User: The target is a DUF327 domain-containing protein from Bacillota.

Target sequence: MKINKVQNVNVEKIKGKENIDTDSIMFTELLTKKRDKQTLEKLNKLIEDIRSLGKDLVEKRTVDNLLRYKKMIREFKKEAMEYSLRLEKQGGFRRGGRTKILKIVKKVDEKLIQLTDEVLSKEKKGLNILKLVGEIEGLLIDIYT

Starting minibinder sequence: SLNNIAFGYGDMMAKAKSERELVRAFKQLKASVKAEGKSDENTMDIMEYFAEDYPELKKYLNQ

Here is the predicted structure of the unmutated complex.
């Protein structure tokens, strides 16, 4: 696989860059692609961890497991929102793409409120935890598929 | 355990007969959760849950 996509970047004339060098352009593009790849890898790892913590919470309804689950969801939302902002600045979103992500995040937050009630309410027996964890996982996957 | 702490103070807040009693239980909940070694973020998660049931507690979340 060639890394010389640099010849596709004949931008040295039009960007107002004083002295655009082909090697400099390639390096910048590689750093950008590396950052995006690292973000996607982190999002995939977070999904795996969220799935595992969700299973733990279904099996053992403790405040500790809830807190770990919510923390990992917050990490995922942070990384996803940062990624979506970079895509927006690069013009990589189709019409309504960031709006879709924001709506999904709102739905996740609504489900987290219900999930928290299932664990922290003395009156609840946790019968909805499995459903809520599954719904949250599905919503998170929808963010980047 | 955090379950016993949350249930115990939740019960105290539900039985409080004044804002003073409610706030006292809320602050004791915060202190007990922190004594379990929980981070500020984790402590806030628990505190925010109970503040949703008692809107008058929202002004005490950062105390």
């Amino acid at each position: 696989m060639k890394i010389n996509k640099v010849q596709n970047v004949n931008v040295e004339k039009i960007k107002g860059k004083e002295n655009i060098d082909t090697d400099s352009i390639m390096f910048t593009e590689l750093l950008t692609k590396k950052r995006d790849k690292q973000t996607l890898e982190k999002l995939n790892k977070l999904i795996e961890d969220i799935r595992s913590l969700g299973k733990d919470l279904v099996e053992k309804r403790t405040v500790d497991n809830l807190l770990r689950y919510k923390k990992m969801i917050r990490e995922f939302k942070k990384e996803a929102m940062e990624y979506s902002l970079r895509l927006e600045k690069q013009g990589g979103f189709r019409r309504g793409g960031r709006t879709k992500i924001l709506k999904i995040v709102k739905k996740v937050d609504e489900k987290l409120i219900q999930l928290t009630d299932e664990v922290l309410s003395k009156e609840k027996k946790g019968l909805n935890i499995l459903k809520l964890v599954g719904e949250i996982e599905g919503l998170l996957i929808d963010i980047y598929t | 355990s955090l379950n016993n702490i949350a249930f115990g103070y939740g019960d105290m807040m539900a039985k409080a007969k004044s804002e003073r009693e409610l706030v006292r239980a809320f602050k004791q909940l915060k202190a007990s959760v922190k004594a379990e070694g929980k981070s500020d973020e984790n402590t806030m998660d628990i505190m925010e849950y109970f503040a949703e049931d008692y809107p008058e507690l929202k002004k005490y979340l950062n105390q």

Reply: All structures and changes in binding described here are computed predictions, not measurements.

User: Does mutating binder asparagine 42 to glutamate give better affinity than the starting design has?

Reply: Yes, far better predicted affinity. Asn42, in the binder's third helix, rests against target Leu67. Glu42 only grazes it, while binder Asp45 gains packing against target Lys70. The added negative charge may suit this basic stretch of the target. The mutation is carried forward.

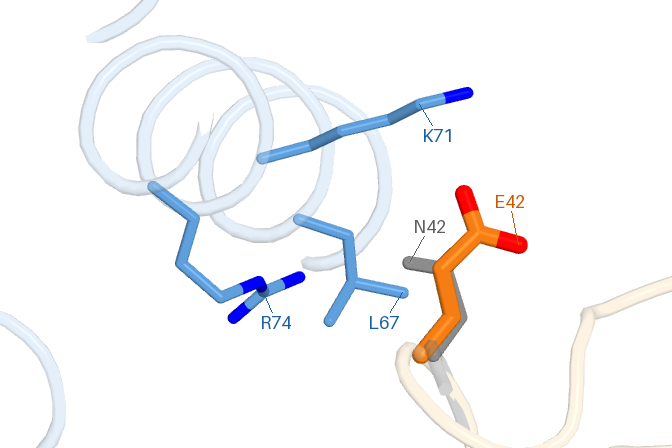
Asparagine 42 to glutamate, with the old side chain gray, the new one orange, and target Leu67, Lys71 and Arg74 blue. Here and below, any dashes link polar atoms that lie close in one sampled model; the discussion ignores those that don't recur across predictions.

User: Would you expect asparagine 3 to tyrosine to destabilise the complex?

Reply: Yes, it is likely much less stable than with the running best. Asn3, in the binder's first helix, hydrogen-bonds to the backbone of target Val63. The variant has no reliable placement, perhaps because the ring is too large to preserve that bond.

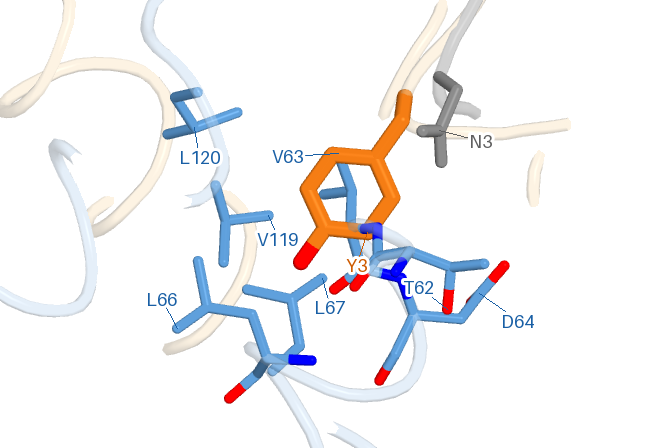
Asparagine 3 to tyrosine, overlaid on the earlier pose near target Thr62, Val63 and Asp64.

User: Quick question: does asparagine 3 to aspartate improve binding?

Reply: No, predicted binding stays about the same. Similar in size to asparagine, Asp3 keeps the backbone hydrogen bond and lies against target Thr62 and Val63. The binder retains Asn3.

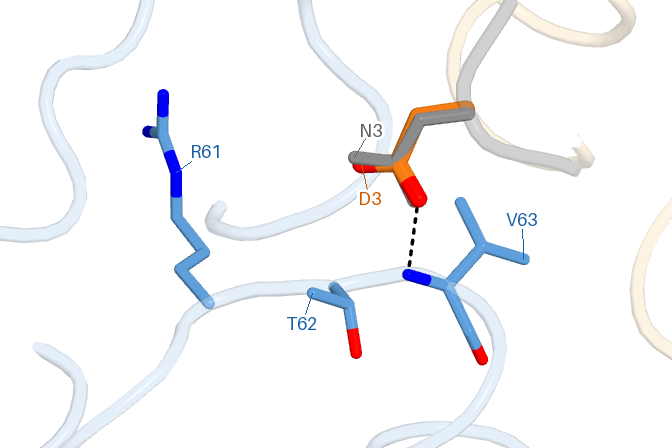
Asparagine 3 to aspartate, beside target Arg61, Thr62 and Val63.

User: How should asparagine 3 to serine rank against the running best?

Reply: Far below it in predicted binding. No dependable pose emerges, and serine may be too short to reach the target's Val63 backbone as asparagine and aspartate do.

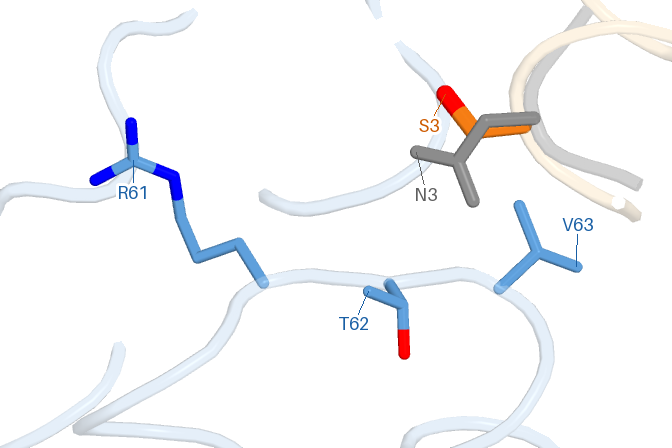
Asparagine 3 to serine, overlaid on the earlier pose near target Arg61, Thr62 and Val63.

User: Summarise the binding consequence of tyrosine 49 to phenylalanine.

Reply: Greatly reduced binding is predicted. Tyr49, in the binder's third helix, lies against target Thr116, Asp117 and Leu120 and hydrogen-bonds to Asp117. Removing its hydroxyl may leave the ring less suited to this partly polar patch, though the variant's placement is uncertain.

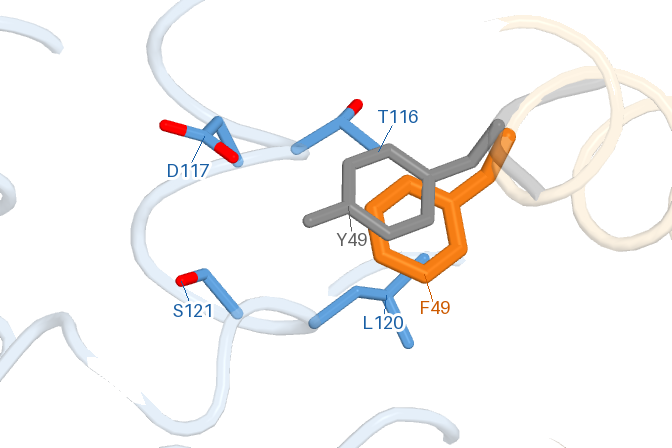
Tyrosine 49 to phenylalanine, overlaid on the earlier pose near target Thr116, Asp117 and Leu120.

User: Rank glutamate 42 to serine against the running best: which binds more strongly?

Reply: The running best, by a wide predicted margin. The variant cannot be placed reliably. Glu42 hardly touches target Leu67, so losing its charge probably matters more than losing packing.

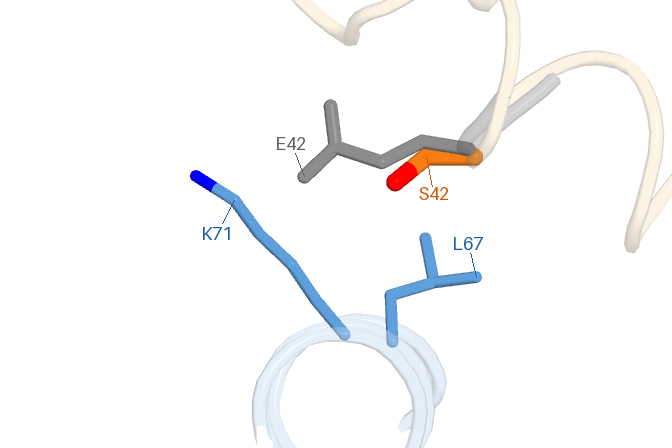
Glutamate 42 to serine, beside target Leu67 and Lys71.

User: Does alanine 6 to lysine give better affinity than the running best has?

Reply: No, far poorer predicted affinity. Ala6, in the binder's first helix, lightly touches target Val63 and Leu120. The variant has no convincing pose, and a long, charged side chain plausibly fits badly beside these hydrophobic residues.

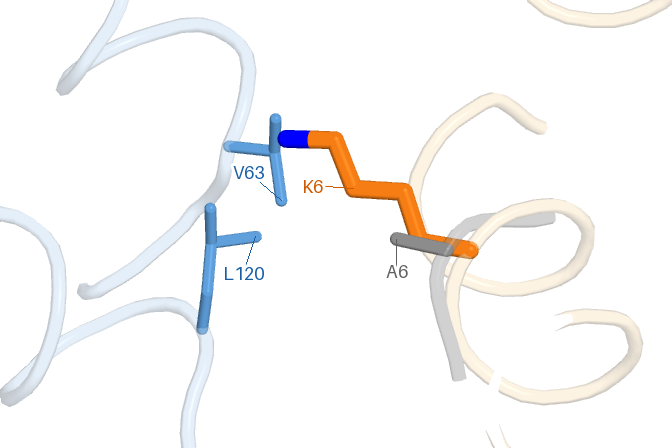
Alanine 6 to lysine, overlaid on the earlier pose near target Val63 and Leu120.

User: Would you expect aspartate 53 to lysine to destabilise the complex?

Reply: No, it is predicted to be greatly stabilised. Asp53, in the binder's third helix, has no consistent target contact. Lys53 brushes target Glu123, and binder Asn3 gains a hydrogen bond to the backbone of target Arg61. Reversing the charge may turn repulsion from Glu123 into attraction, which needs no tight contact. Lys53 joins Glu42 in the running best.

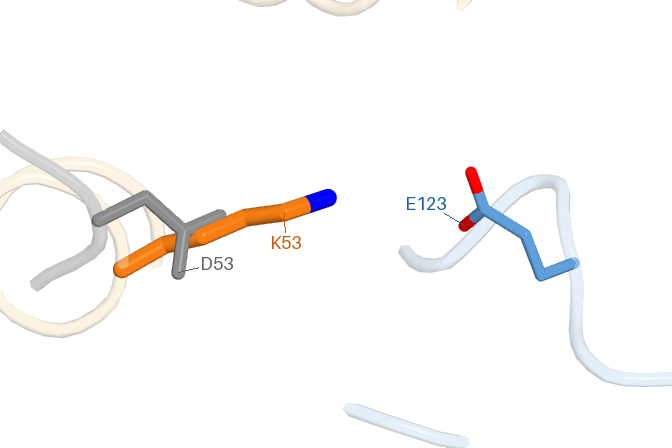
Aspartate 53 to lysine, beside target Glu123.

User: Quick question: does glutamate 42 to arginine improve binding?

Reply: No, it is predicted to bind far worse. Glu42 sits at the edge of target Leu67, whereas the arginine variant finds no trustworthy pose. Asparagine, serine and arginine all trail glutamate, suggesting a preference for negative charge.

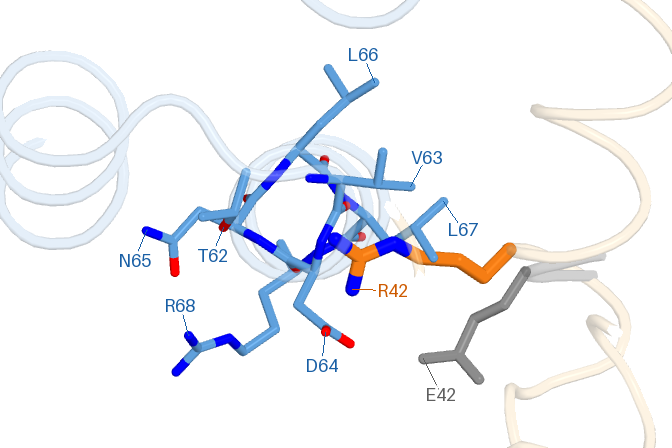
Glutamate 42 to arginine, overlaid on the earlier pose near target Asp64, Leu67 and Arg68.

User: How should isoleucine 46 to phenylalanine rank against the running best?

Reply: Far below it in computed binding. Ile46, in the binder's third helix, nestles against target Val63 and Leu67. Phe46 also reaches target Leu120, but binder Phe7 loses its packing against target Lys122, as does binder Asp45 against target Leu67 and Lys70. Asp45 gains a backbone hydrogen bond with Lys70, while binder Glu41 approaches the like-charged target Glu75. The bulkier ring seems to unsettle the surrounding interface.

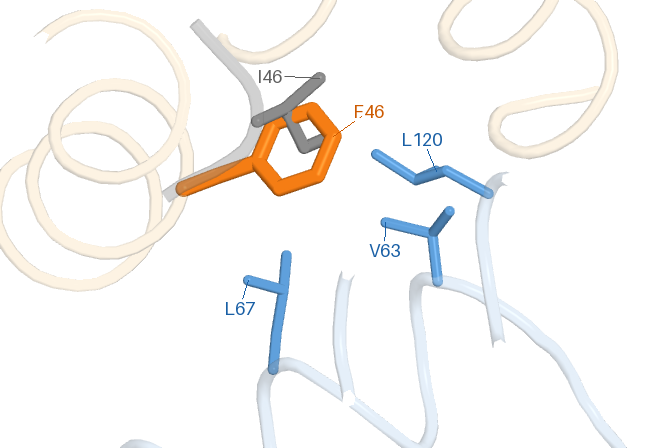
Isoleucine 46 to phenylalanine, beside target Val63, Leu67 and Leu120.

User: Summarise the binding consequence of aspartate 45 to glutamate.

Reply: Reduced binding is predicted. From the third helix, either residue touches target Leu67 and forms salt bridges with target Lys70 and Arg74. However, Glu45 no longer packs against Lys70, and binder Ile46 loses Leu67, although binder Phe7 gains target Ser121. The extra length may loosen the fit.

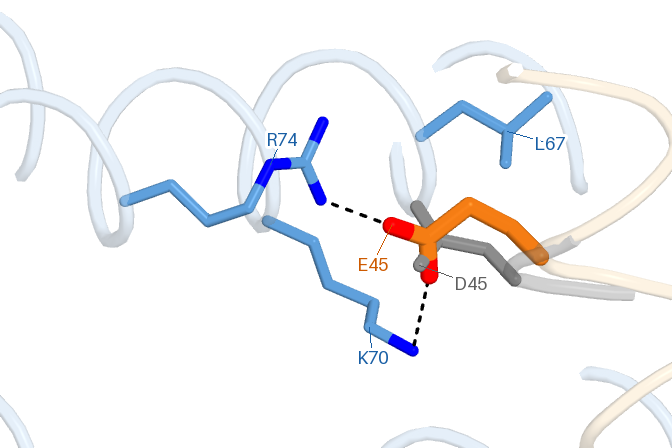
Aspartate 45 to glutamate, beside target Leu67, Lys70 and Arg74.

User: Rank glutamate 52 to arginine against the running best: which binds more strongly?

Reply: The variant is predicted to be stronger. Glu52, in the binder's third helix, makes no lasting contact, whereas Arg52 leans on target Ile113 and forms a salt bridge with target Asp117. Binder Leu2 and Tyr49 gain contacts with target Asp64 and Ser121, respectively. These gains apparently outweigh the lost hydrogen bonds from Tyr49 to Asp117 and from binder Asn3 to target Arg61. Arg52 is carried forward.

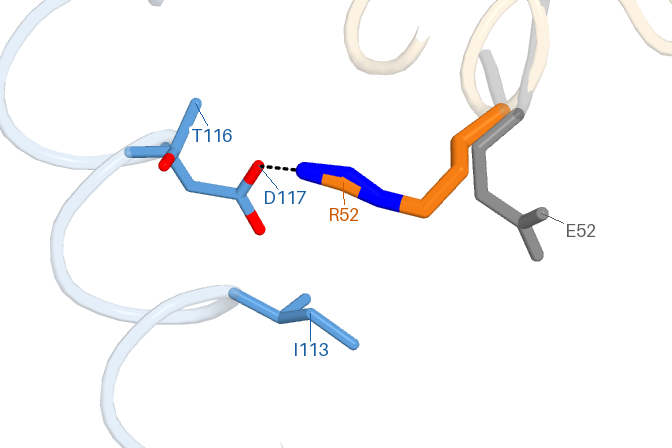
Glutamate 52 to arginine, beside target Ile113, Thr116 and Asp117.

User: Does glutamate 41 to tryptophan give better affinity than the running best has?

Reply: No, poorer predicted affinity. Glu41, in the binder's third helix, forms a salt bridge with target Arg74. Trp41 lies against target Lys71 and Arg74 but cannot make that bridge, and binder Asp45 loses its own bridge to Arg74. Packing seems a poor substitute for charge pairing here.

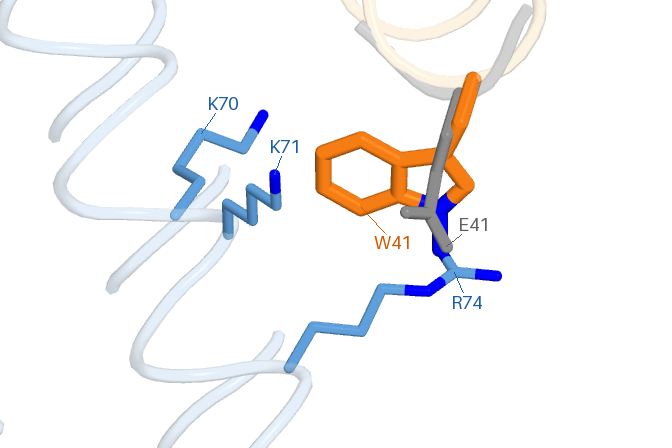
Glutamate 41 to tryptophan, beside target Lys70, Lys71 and Arg74.

User: Would you expect tyrosine 49 to threonine to destabilise the complex?

Reply: Yes, a large destabilisation is expected. Thr49 keeps contact with target Thr116 and Leu120 but loses Asp117 and Ser121. Together with the phenylalanine trial, this suggests that both tyrosine's reach and its polar tip matter.

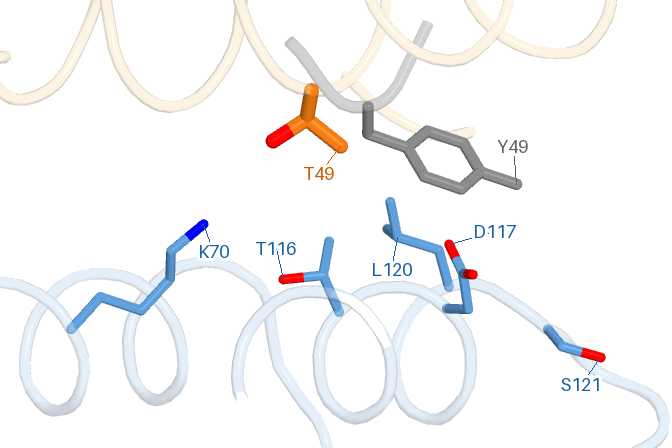
Tyrosine 49 to threonine, beside target Thr116, Asp117, Leu120 and Ser121.

User: Quick question: does glutamate 41 to aspartate improve binding?

Reply: No, modelled binding stays about the same. Asp41 preserves the packing and salt bridge with target Arg74, and binder Leu2 picks up target Leu67. Either acid appears to serve, and Glu41 stays.

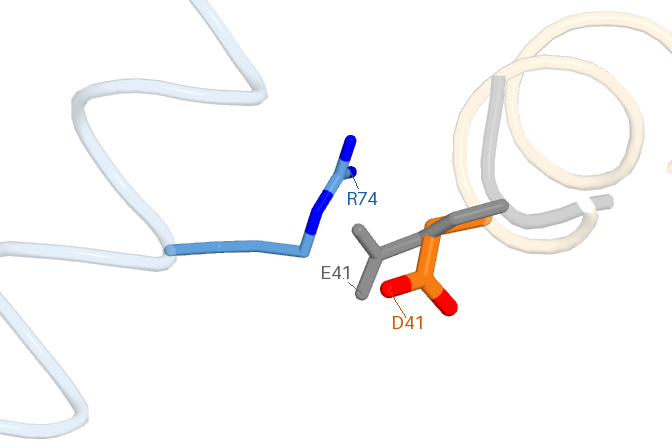
Glutamate 41 to aspartate, beside target Arg74.

User: How should phenylalanine 7 to tyrosine rank against the running best?

Reply: About level in predicted binding. From the binder's first helix, both rings rest on target Leu120 and Lys122. Tyr7 adds a hydrogen bond to the backbone of target Val119, perhaps offset by the hydroxyl's lost bonds to water. Phe7 stays.

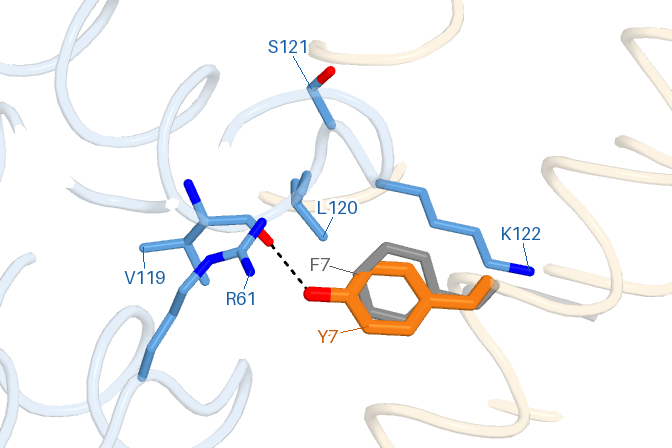
Phenylalanine 7 to tyrosine, beside target Val119, Leu120 and Lys122.

User: Summarise the binding consequence of phenylalanine 7 to asparagine.

Reply: Essentially unaltered binding is predicted. Asn7 keeps target Lys122 but gives up Leu120, so the ring seems dispensable. The running best is unchanged.

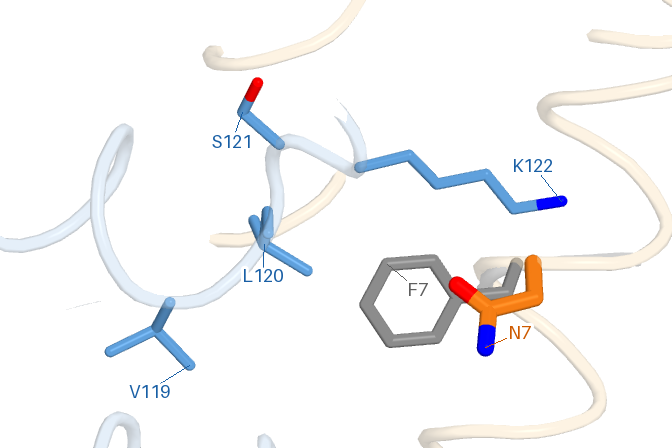
Phenylalanine 7 to asparagine, beside target Leu120 and Lys122.

User: Rank leucine 2 to alanine against the running best: which binds more strongly?

Reply: Neither; the predictions look equivalent. Leu2, in the binder's first helix, touches target Val63 and Asp64, and Ala2 keeps only Val63. Binder Asn3 gains packing against Val63 and binder Glu42 against target Leu67, possibly compensating. Leu2 stays.

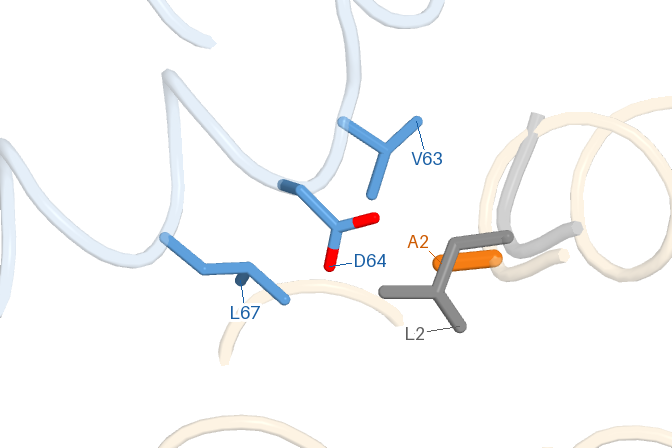
Leucine 2 to alanine, beside target Val63, Asp64 and Leu67.

User: Which design ranks highest overall?

Reply: The one combining asparagine 42 to glutamate, aspartate 53 to lysine and glutamate 52 to arginine. It is predicted to bind far better than the start, with a confidently modelled interface.

Final sequence: SLNNIAFGYGDMMAKAKSERELVRAFKQLKASVKAEGKSDEETMDIMEYFARKYPELKKYLNQ

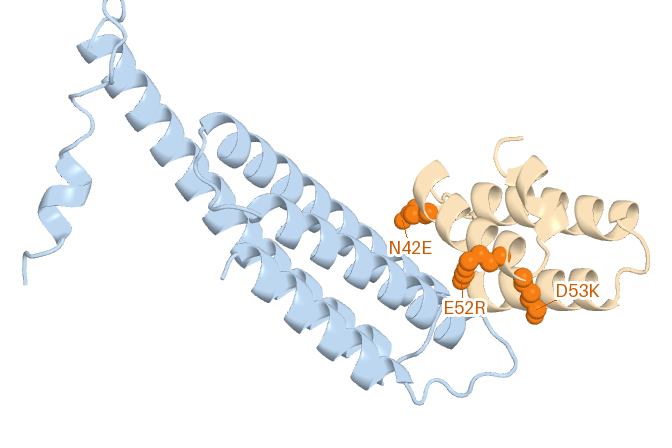
The final complex, with the target pale blue, the binder pale orange and side chains that differ from the start as orange spheres.

User: What does this target want from a binder?

Reply: The predictions favor matching charges along the binder's third helix. Near target Lys70 and Arg74, that means either acid at position 41, glutamate at 42 and aspartate at 45. Toward target Asp117 and Glu123, it means arginine at 52 and lysine at 53.

They also favor binder Ile46 against target Val63 and Leu67, binder Tyr49 across target Thr116, Asp117 and Leu120, and asparagine or aspartate at binder position 3 to bond with the Val63 backbone. Binder positions 2 and 7 tolerate the mutations tried.

In the binder, the predictions argue against lysine at 6, tryptophan at 41, extra length at 45, extra bulk at 46, losing the acid at 42, trimming Tyr49, or changing the size of residue 3.